The surface this nanobody covers is a mix of helix, loop and strand. The target, a RES domain-containing protein from an unclassified Methylophaga, presents a helix running into a loop, with oily, aromatic and charged side chains close together. All structures and binding effects here are predicted by computer, not measured.

Target sequence: MKDWNILMIEYEHVMTEKFLGYSMNEQHYRLSSVIREYDRETNTGITESGSRYTFLTPPGKLHPRAQTMYENFCKVKEVSIKLKYEF

Starting nanobody: EVQLVESGGGLVQPGGSLRLSCVGSGRTISLYSMGWYRQAPGQEPEFLARISTKGRADYADSVKGRFTISRDLAKSTVYLQMDYLKPEDTAVYYCNAIDLRTLDEAWGQGTQVTVSS

Predicted starting complex, target first:
């Protein structure tokens, strides 16, 4: 995954995090299931679905398609949504 | 999984009105934040309106006062009433649903609106 960030989500007092970025193998943006582990030393992550992610870049600015998805989620006023990392 | 089908697009004269419909199936639309977007050729998609799971509507400034989002939960349908249509409103109009618990997103296929004399 490249051009990615962590999406921080709060809904009804439940806090969760998800990977949002561009999958090189799928040639498409991807929103993961809930993050179980993120390891900055190995640039890897594991989600609740059991999927494993390898990050090609540091977290930061989203791919344009992933940015559009993020901006769409931000229009949902019932949910608090933020990107974890500045860029 | 919710499936969305838009209808009600067509050709209309400037100053006219259209009502777009978006029928949801597979799951009740009451669980979703529902929205309308449009895309003209060569442009980025534009947000128009969104209705919350509790029925509160929000609008883009570009359409406020001319467009109205509403829903009929018994019919599993979301509407976009478009009044005082202008040539600049010509686009493909898309319905969108977001599940607030999972952030699963669904889009319809789009319906063409053309405003021309």

Numbering is sequential along each chain, not by an antibody scheme. At the start, the binder's framework meets the target's helix at Asn72 and Lys75. CDR1 touches target Val76, CDR2 follows the stretch from Lys75 to Glu78, and CDR3 covers Phe73 and reaches the strand residues Ile9, Tyr11 and Lys18. Every swap is made in the binder and compared with the running best.

What happens when E105D shortens an acidic side chain in CDR3? The swap is computed to be neutral and is not kept. Glu105 only grazes target Tyr29, Met69 and Asn72, and Asp105 grazes Met69 and Phe73. A few contacts elsewhere lapse, including the hydrogen bond from binder Tyr37 to target Asn72, without evident cost.

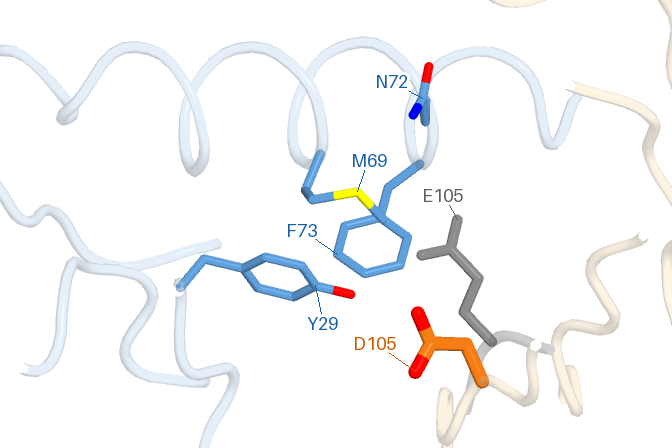
E105D near target Tyr29, Met69, Asn72 and Phe73, with the old side chain gray, the new one orange and target residues blue. Only one of the repeated predictions is pictured each time, with dashes for its possible hydrogen bonds; the text goes by what most predictions agree on, which may be fewer bonds.

How does T53R fare in CDR2? It too is computed to make little difference, and Thr53 stays. The threonine packs against target Glu78 and makes both side-chain and backbone hydrogen bonds with it. Arginine retains the backbone bond and reaches out to hydrogen-bond with target Tyr11 and form a salt bridge with Glu12. Those gains may simply offset the lost Glu78 contacts and some packing lost at Lys75 and Val76.

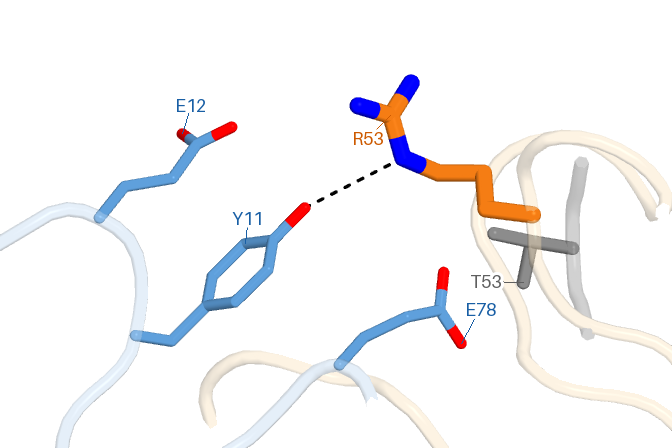
T53R with target Tyr11, Glu12 and Glu78.

And D104G, in CDR3? This step is computed to be favorable and becomes the running best. Neither residue has a lasting contact with the target, and binder Asp58 slips off target Lys77, so the contacts offer no explanation. Glycine may let the loop bend more comfortably.

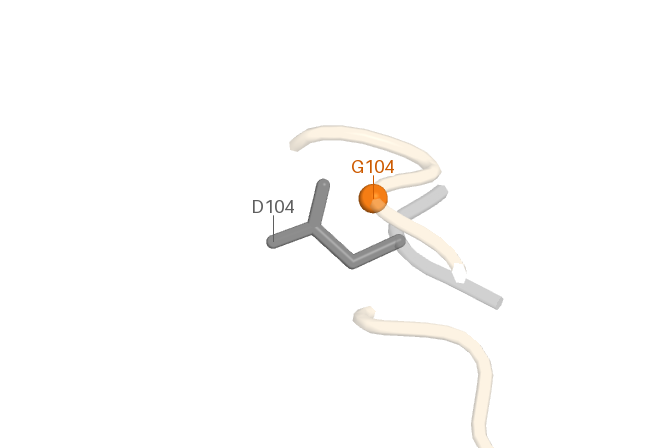
D104G, with no target residue near enough to draw.

What does S33Y do in CDR1? It is computed to be strongly unfavorable. Ser33 only brushes target Val76 and Glu78 in the running best, yet with tyrosine there the binder has no reliable placement. Crowding by the ring is one possibility.

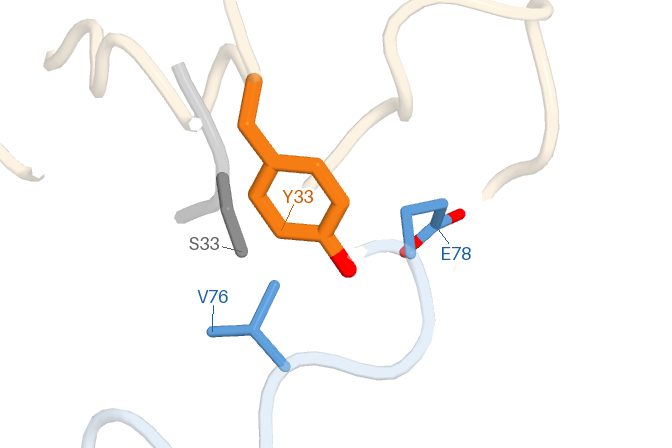
S33Y beside target Val76 and Glu78.

What about S33A at the same position? The computed result is again strongly unfavorable, with no dependable model of the complex. Alanine is smaller than serine, so bulk cannot account for both results. The serine hydroxyl may support the local structure in a way its light target contacts do not reveal.

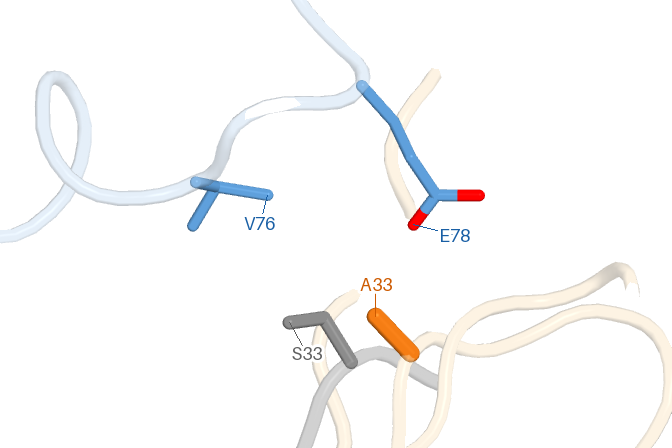
S33A beside target Val76 and Glu78.

How does the same chemistry play out in CDR2, with S52A? Here the swap is computed to be neutral, and it is set aside. Both residues rest against target Glu78, suggesting that this hydroxyl is dispensable.

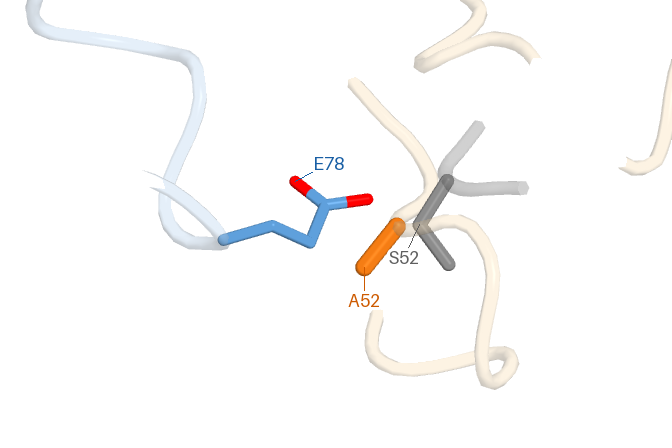
S52A against target Glu78.

What comes of L100V in CDR3? It is computed to be favorable and joins the running best. Leu100 lies against target Tyr11 and Glu78, while Val100 in this model keeps only Tyr11. The shorter, branched side chain may fit better beside the aromatic ring or steady the loop; it evidently needs no extra contacts to help.

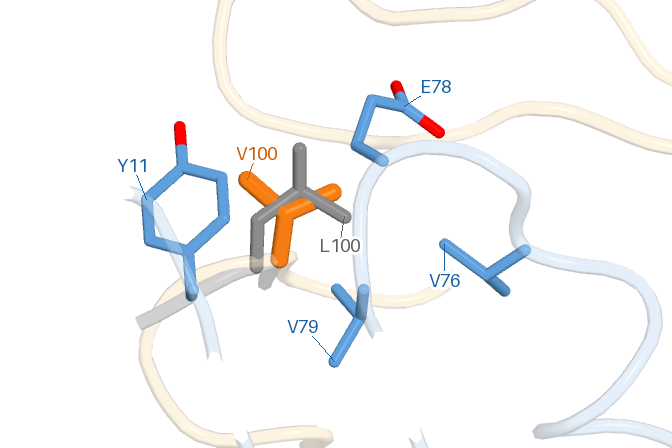
L100V among target Tyr11, Val76, Glu78 and Val79.

What if D58A in CDR2 is paired with I98L in CDR3? Together they are computed to be strongly unfavorable, and the binder's position becomes uncertain. Beforehand, Asp58 touches target Lys77, and Ile98 sits on the hydrophobic pair Phe73 and Val76. Leucine's different branching could spoil that fit, but the step cannot separate the two swaps.

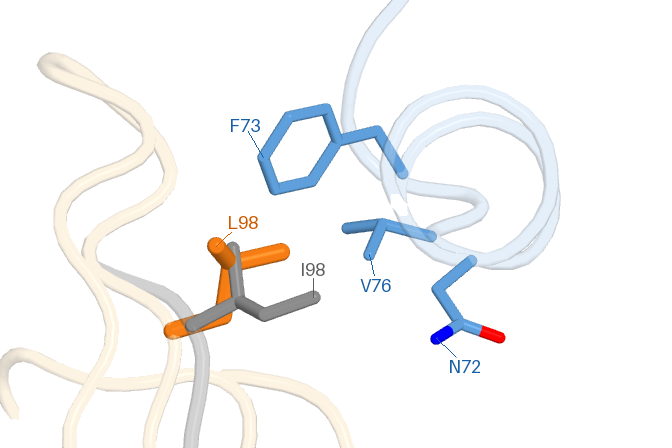
I98L near target Asn72, Phe73 and Val76.

How does R50W work out in CDR2? The computed effect is large and unfavorable, leaving no trustworthy bound arrangement. Arg50 lies along target Lys75 and Val76. A rigid tryptophan probably cannot follow the path of that long, flexible side chain, and it also removes a positive charge.

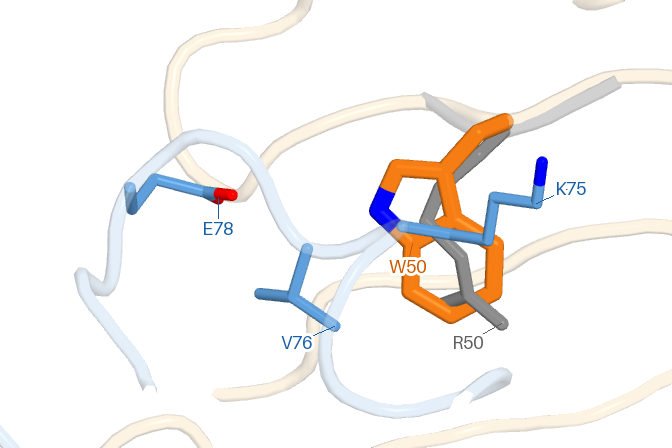
R50W laid onto the earlier design's pose, near target Lys75, Val76 and Glu78.

Where do I98R and E105G, both in CDR3, lead? This pair is computed to be strongly unfavorable, with no convincing complex. Ile98 has been covering target Phe73 and Val76, whereas Glu105 only skims Met69, Asn72 and Phe73. A charge on that oily patch is a plausible culprit, though the glycine may contribute.

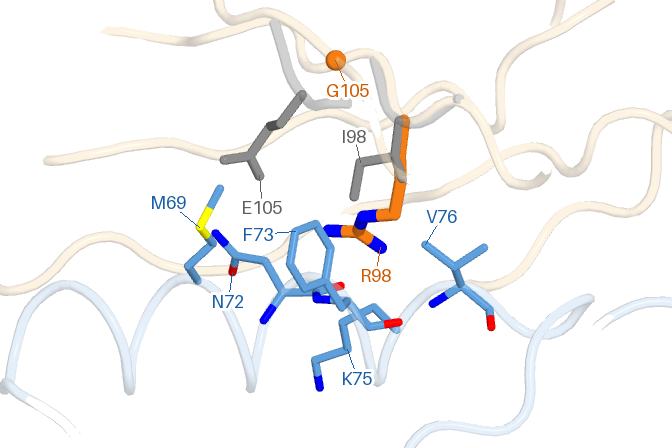
I98R and E105G laid onto the earlier design's pose, near target Met69, Asn72, Phe73, Lys75 and Val76.

What about S52K in CDR2 with V100S in CDR3? The outcome is computed to be sharply unfavorable, and again the binder cannot be placed with confidence. Lysine may be too long for the spot Ser52 occupies against target Glu78, despite the opposite charge. Serine also gives up the nonpolar surface Val100 offers target Tyr11. Either could be responsible.

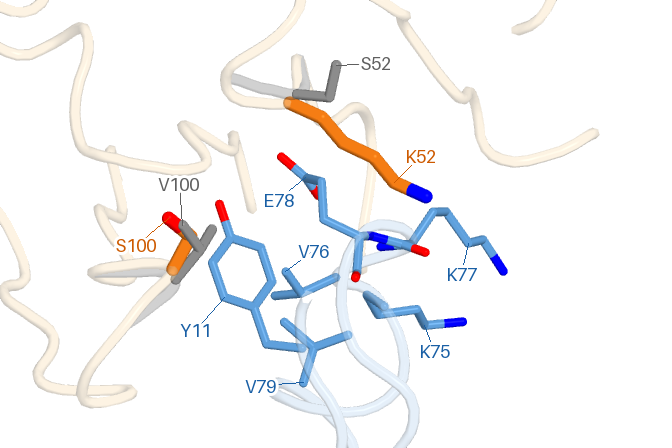
S52K and V100S laid onto the earlier design's pose, near target Tyr11 and the stretch from Lys75 to Val79.

What follows from L31G in CDR1 and A57G in CDR2? The combination is computed to be favorable, and both enter the running best. Neither position holds a steady target contact before or after. An effect on loop shape is conceivable, but the contacts cannot say why the design improves or which swap matters.

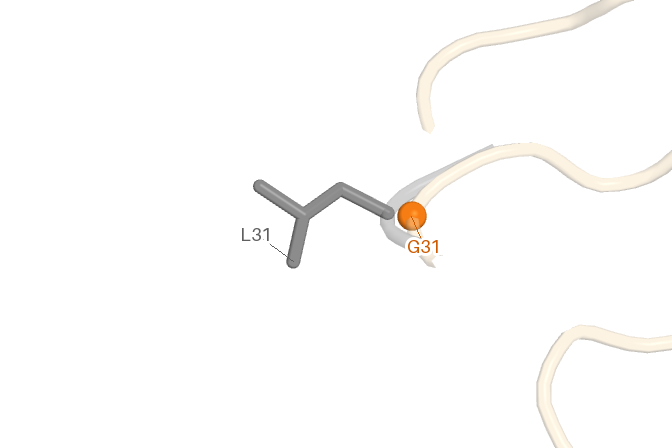
L31G in the binder, with no target residue within drawing range.

How is S33R received in CDR1? It is computed to be strongly unfavorable. Ser33 now nestles against target Val76, and arginine leaves the complex without a credible pose. With aromatic, small and charged replacements all faring badly, this position seems to need serine's particular combination of size and polarity.

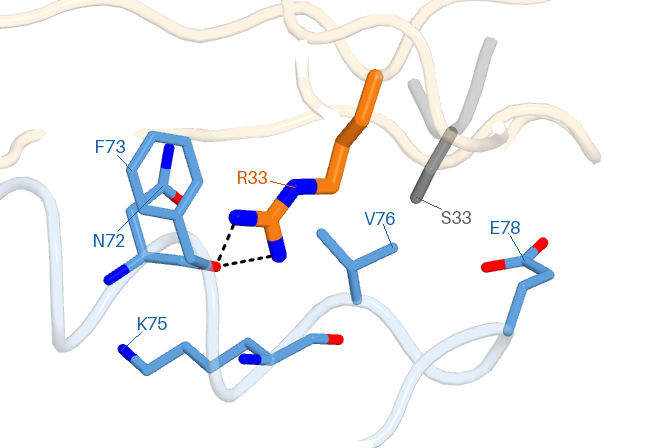
S33R near target Asn72, Phe73, Lys75, Val76 and Glu78.

And R56T in CDR2 together with D99H in CDR3? This step is computed to be favorable and makes the new running best. None of the old or new residues engages the target persistently. Removing two charged side chains may alter the loops or their electrostatic surroundings, but that is conjecture, and neither swap can be credited alone.

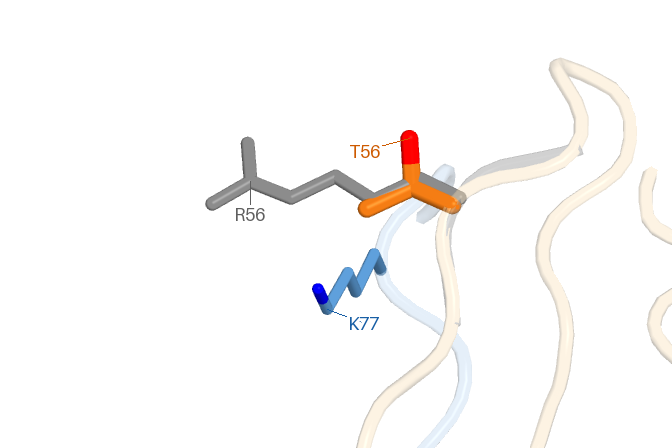
R56T near target Lys77.

What do R101L and L103F bring to CDR3? They are computed to be unfavorable and are dropped. Leu101 rests on target Tyr11, as Arg101 does. Phe103 keeps the contacts of Leu103 with target Ile9, Phe73 and Ile81 and adds Val76 and Val79. Binder Val100 also gains target Val79, and binder Glu105 hydrogen-bonds to target Asn72. The richer interface does not explain the decline; the ring may strain the fit, or the arginine may be missed.

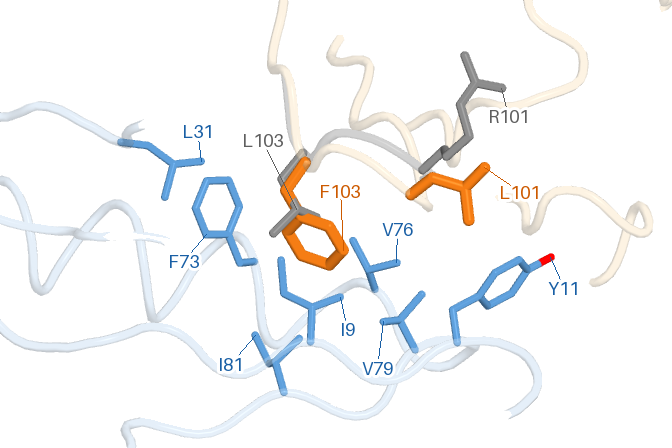
R101L and L103F among target Ile9, Tyr11, Phe73, Val76, Val79 and Ile81.

What does D58L change in CDR2? The swap is computed to be neutral, so Asp58 remains. Aspartate lies against target Lys77, while leucine merely brushes Lys75. The acid thus appears nonessential, which casts more suspicion on I98L in the earlier pair, although alanine at 58 is never tested alone.

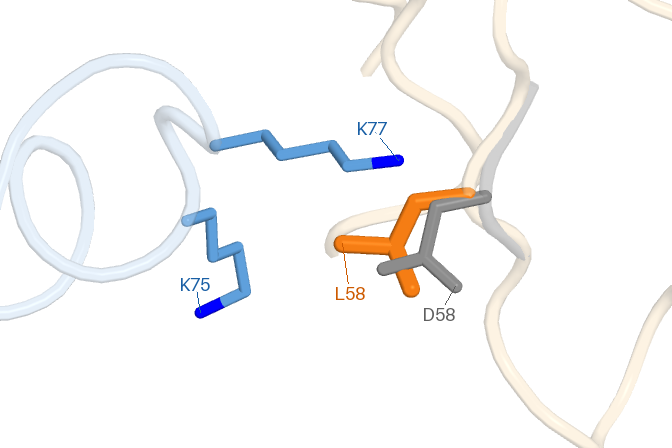
D58L beside target Lys75 and Lys77.

What happens when G57A and V100L restore starting residues in CDR2 and CDR3? The result is computed to be unfavorable, and the running best stands. Position 57 stays out of steady contact. Both Val100 and Leu100 now touch target Tyr11 and Glu78, and binder Ser52 regains Glu78, so lost contacts are not the explanation. The outcome agrees with the earlier preference for valine, though Ala57 may share the blame.

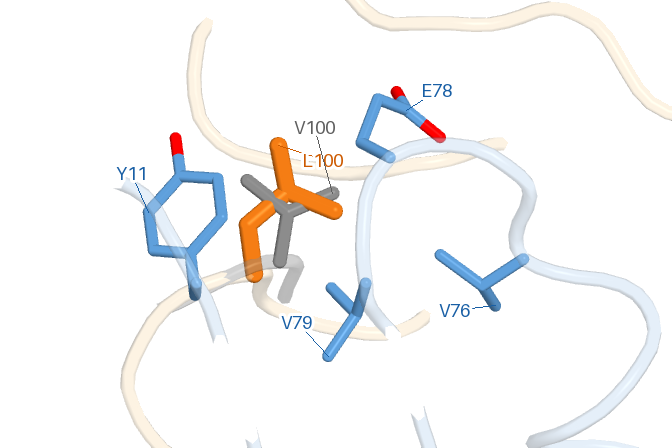
V100L among target Tyr11, Val76, Glu78 and Val79.

The best design overall carries L31G, R56T, A57G, D99H, L100V and D104G. It is computed to be far more favorable than the start, with a confidently predicted interface, even though only position 100 among these steadily touches the target.

Final nanobody: EVQLVESGGGLVQPGGSLRLSCVGSGRTISGYSMGWYRQAPGQEPEFLARISTKGTGDYADSVKGRFTISRDLAKSTVYLQMDYLKPEDTAVYYCNAIHVRTLGEAWGQGTQVTVSS

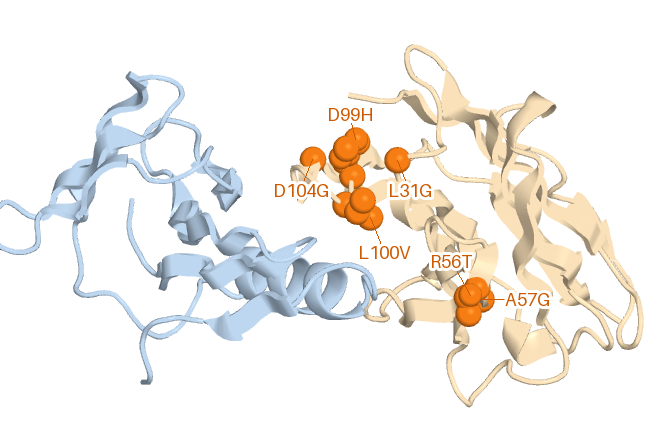
The whole final complex, with the target pale blue, the binder pale orange and side chains that differ from the start as orange spheres.

What, then, does this target want? The predictions favor aliphatic side chains from CDR3 on its hydrophobic surface: Ile98 on target Phe73 and Val76, Leu103 on Ile9, Phe73 and Ile81, and valine rather than leucine at 100 against Tyr11. They favor the small, polar Ser33 beside target Val76 and the long, flexible Arg50 along Lys75 and Val76. The modelled interface also rests on hydrogen bonds from binder Tyr37 to target Asn72, Thr53 to Glu78 and Thr102 to Lys18, with binder Phe47 against Lys75 and Arg101 against Tyr11. Of these, only positions 53 and 101 are varied.

Binder positions 52, 53, 58 and 105 each tolerate an alternative, and most of the favorable swaps put glycine or other largely uncharged residues at loop positions outside direct contact. The predictions argue against replacing Ser33, putting tryptophan at 50, or adding bulk merely to collect contacts. More tentatively, since the evidence comes from paired swaps, they discourage disturbing Ile98, placing lysine at 52 or making position 100 polar.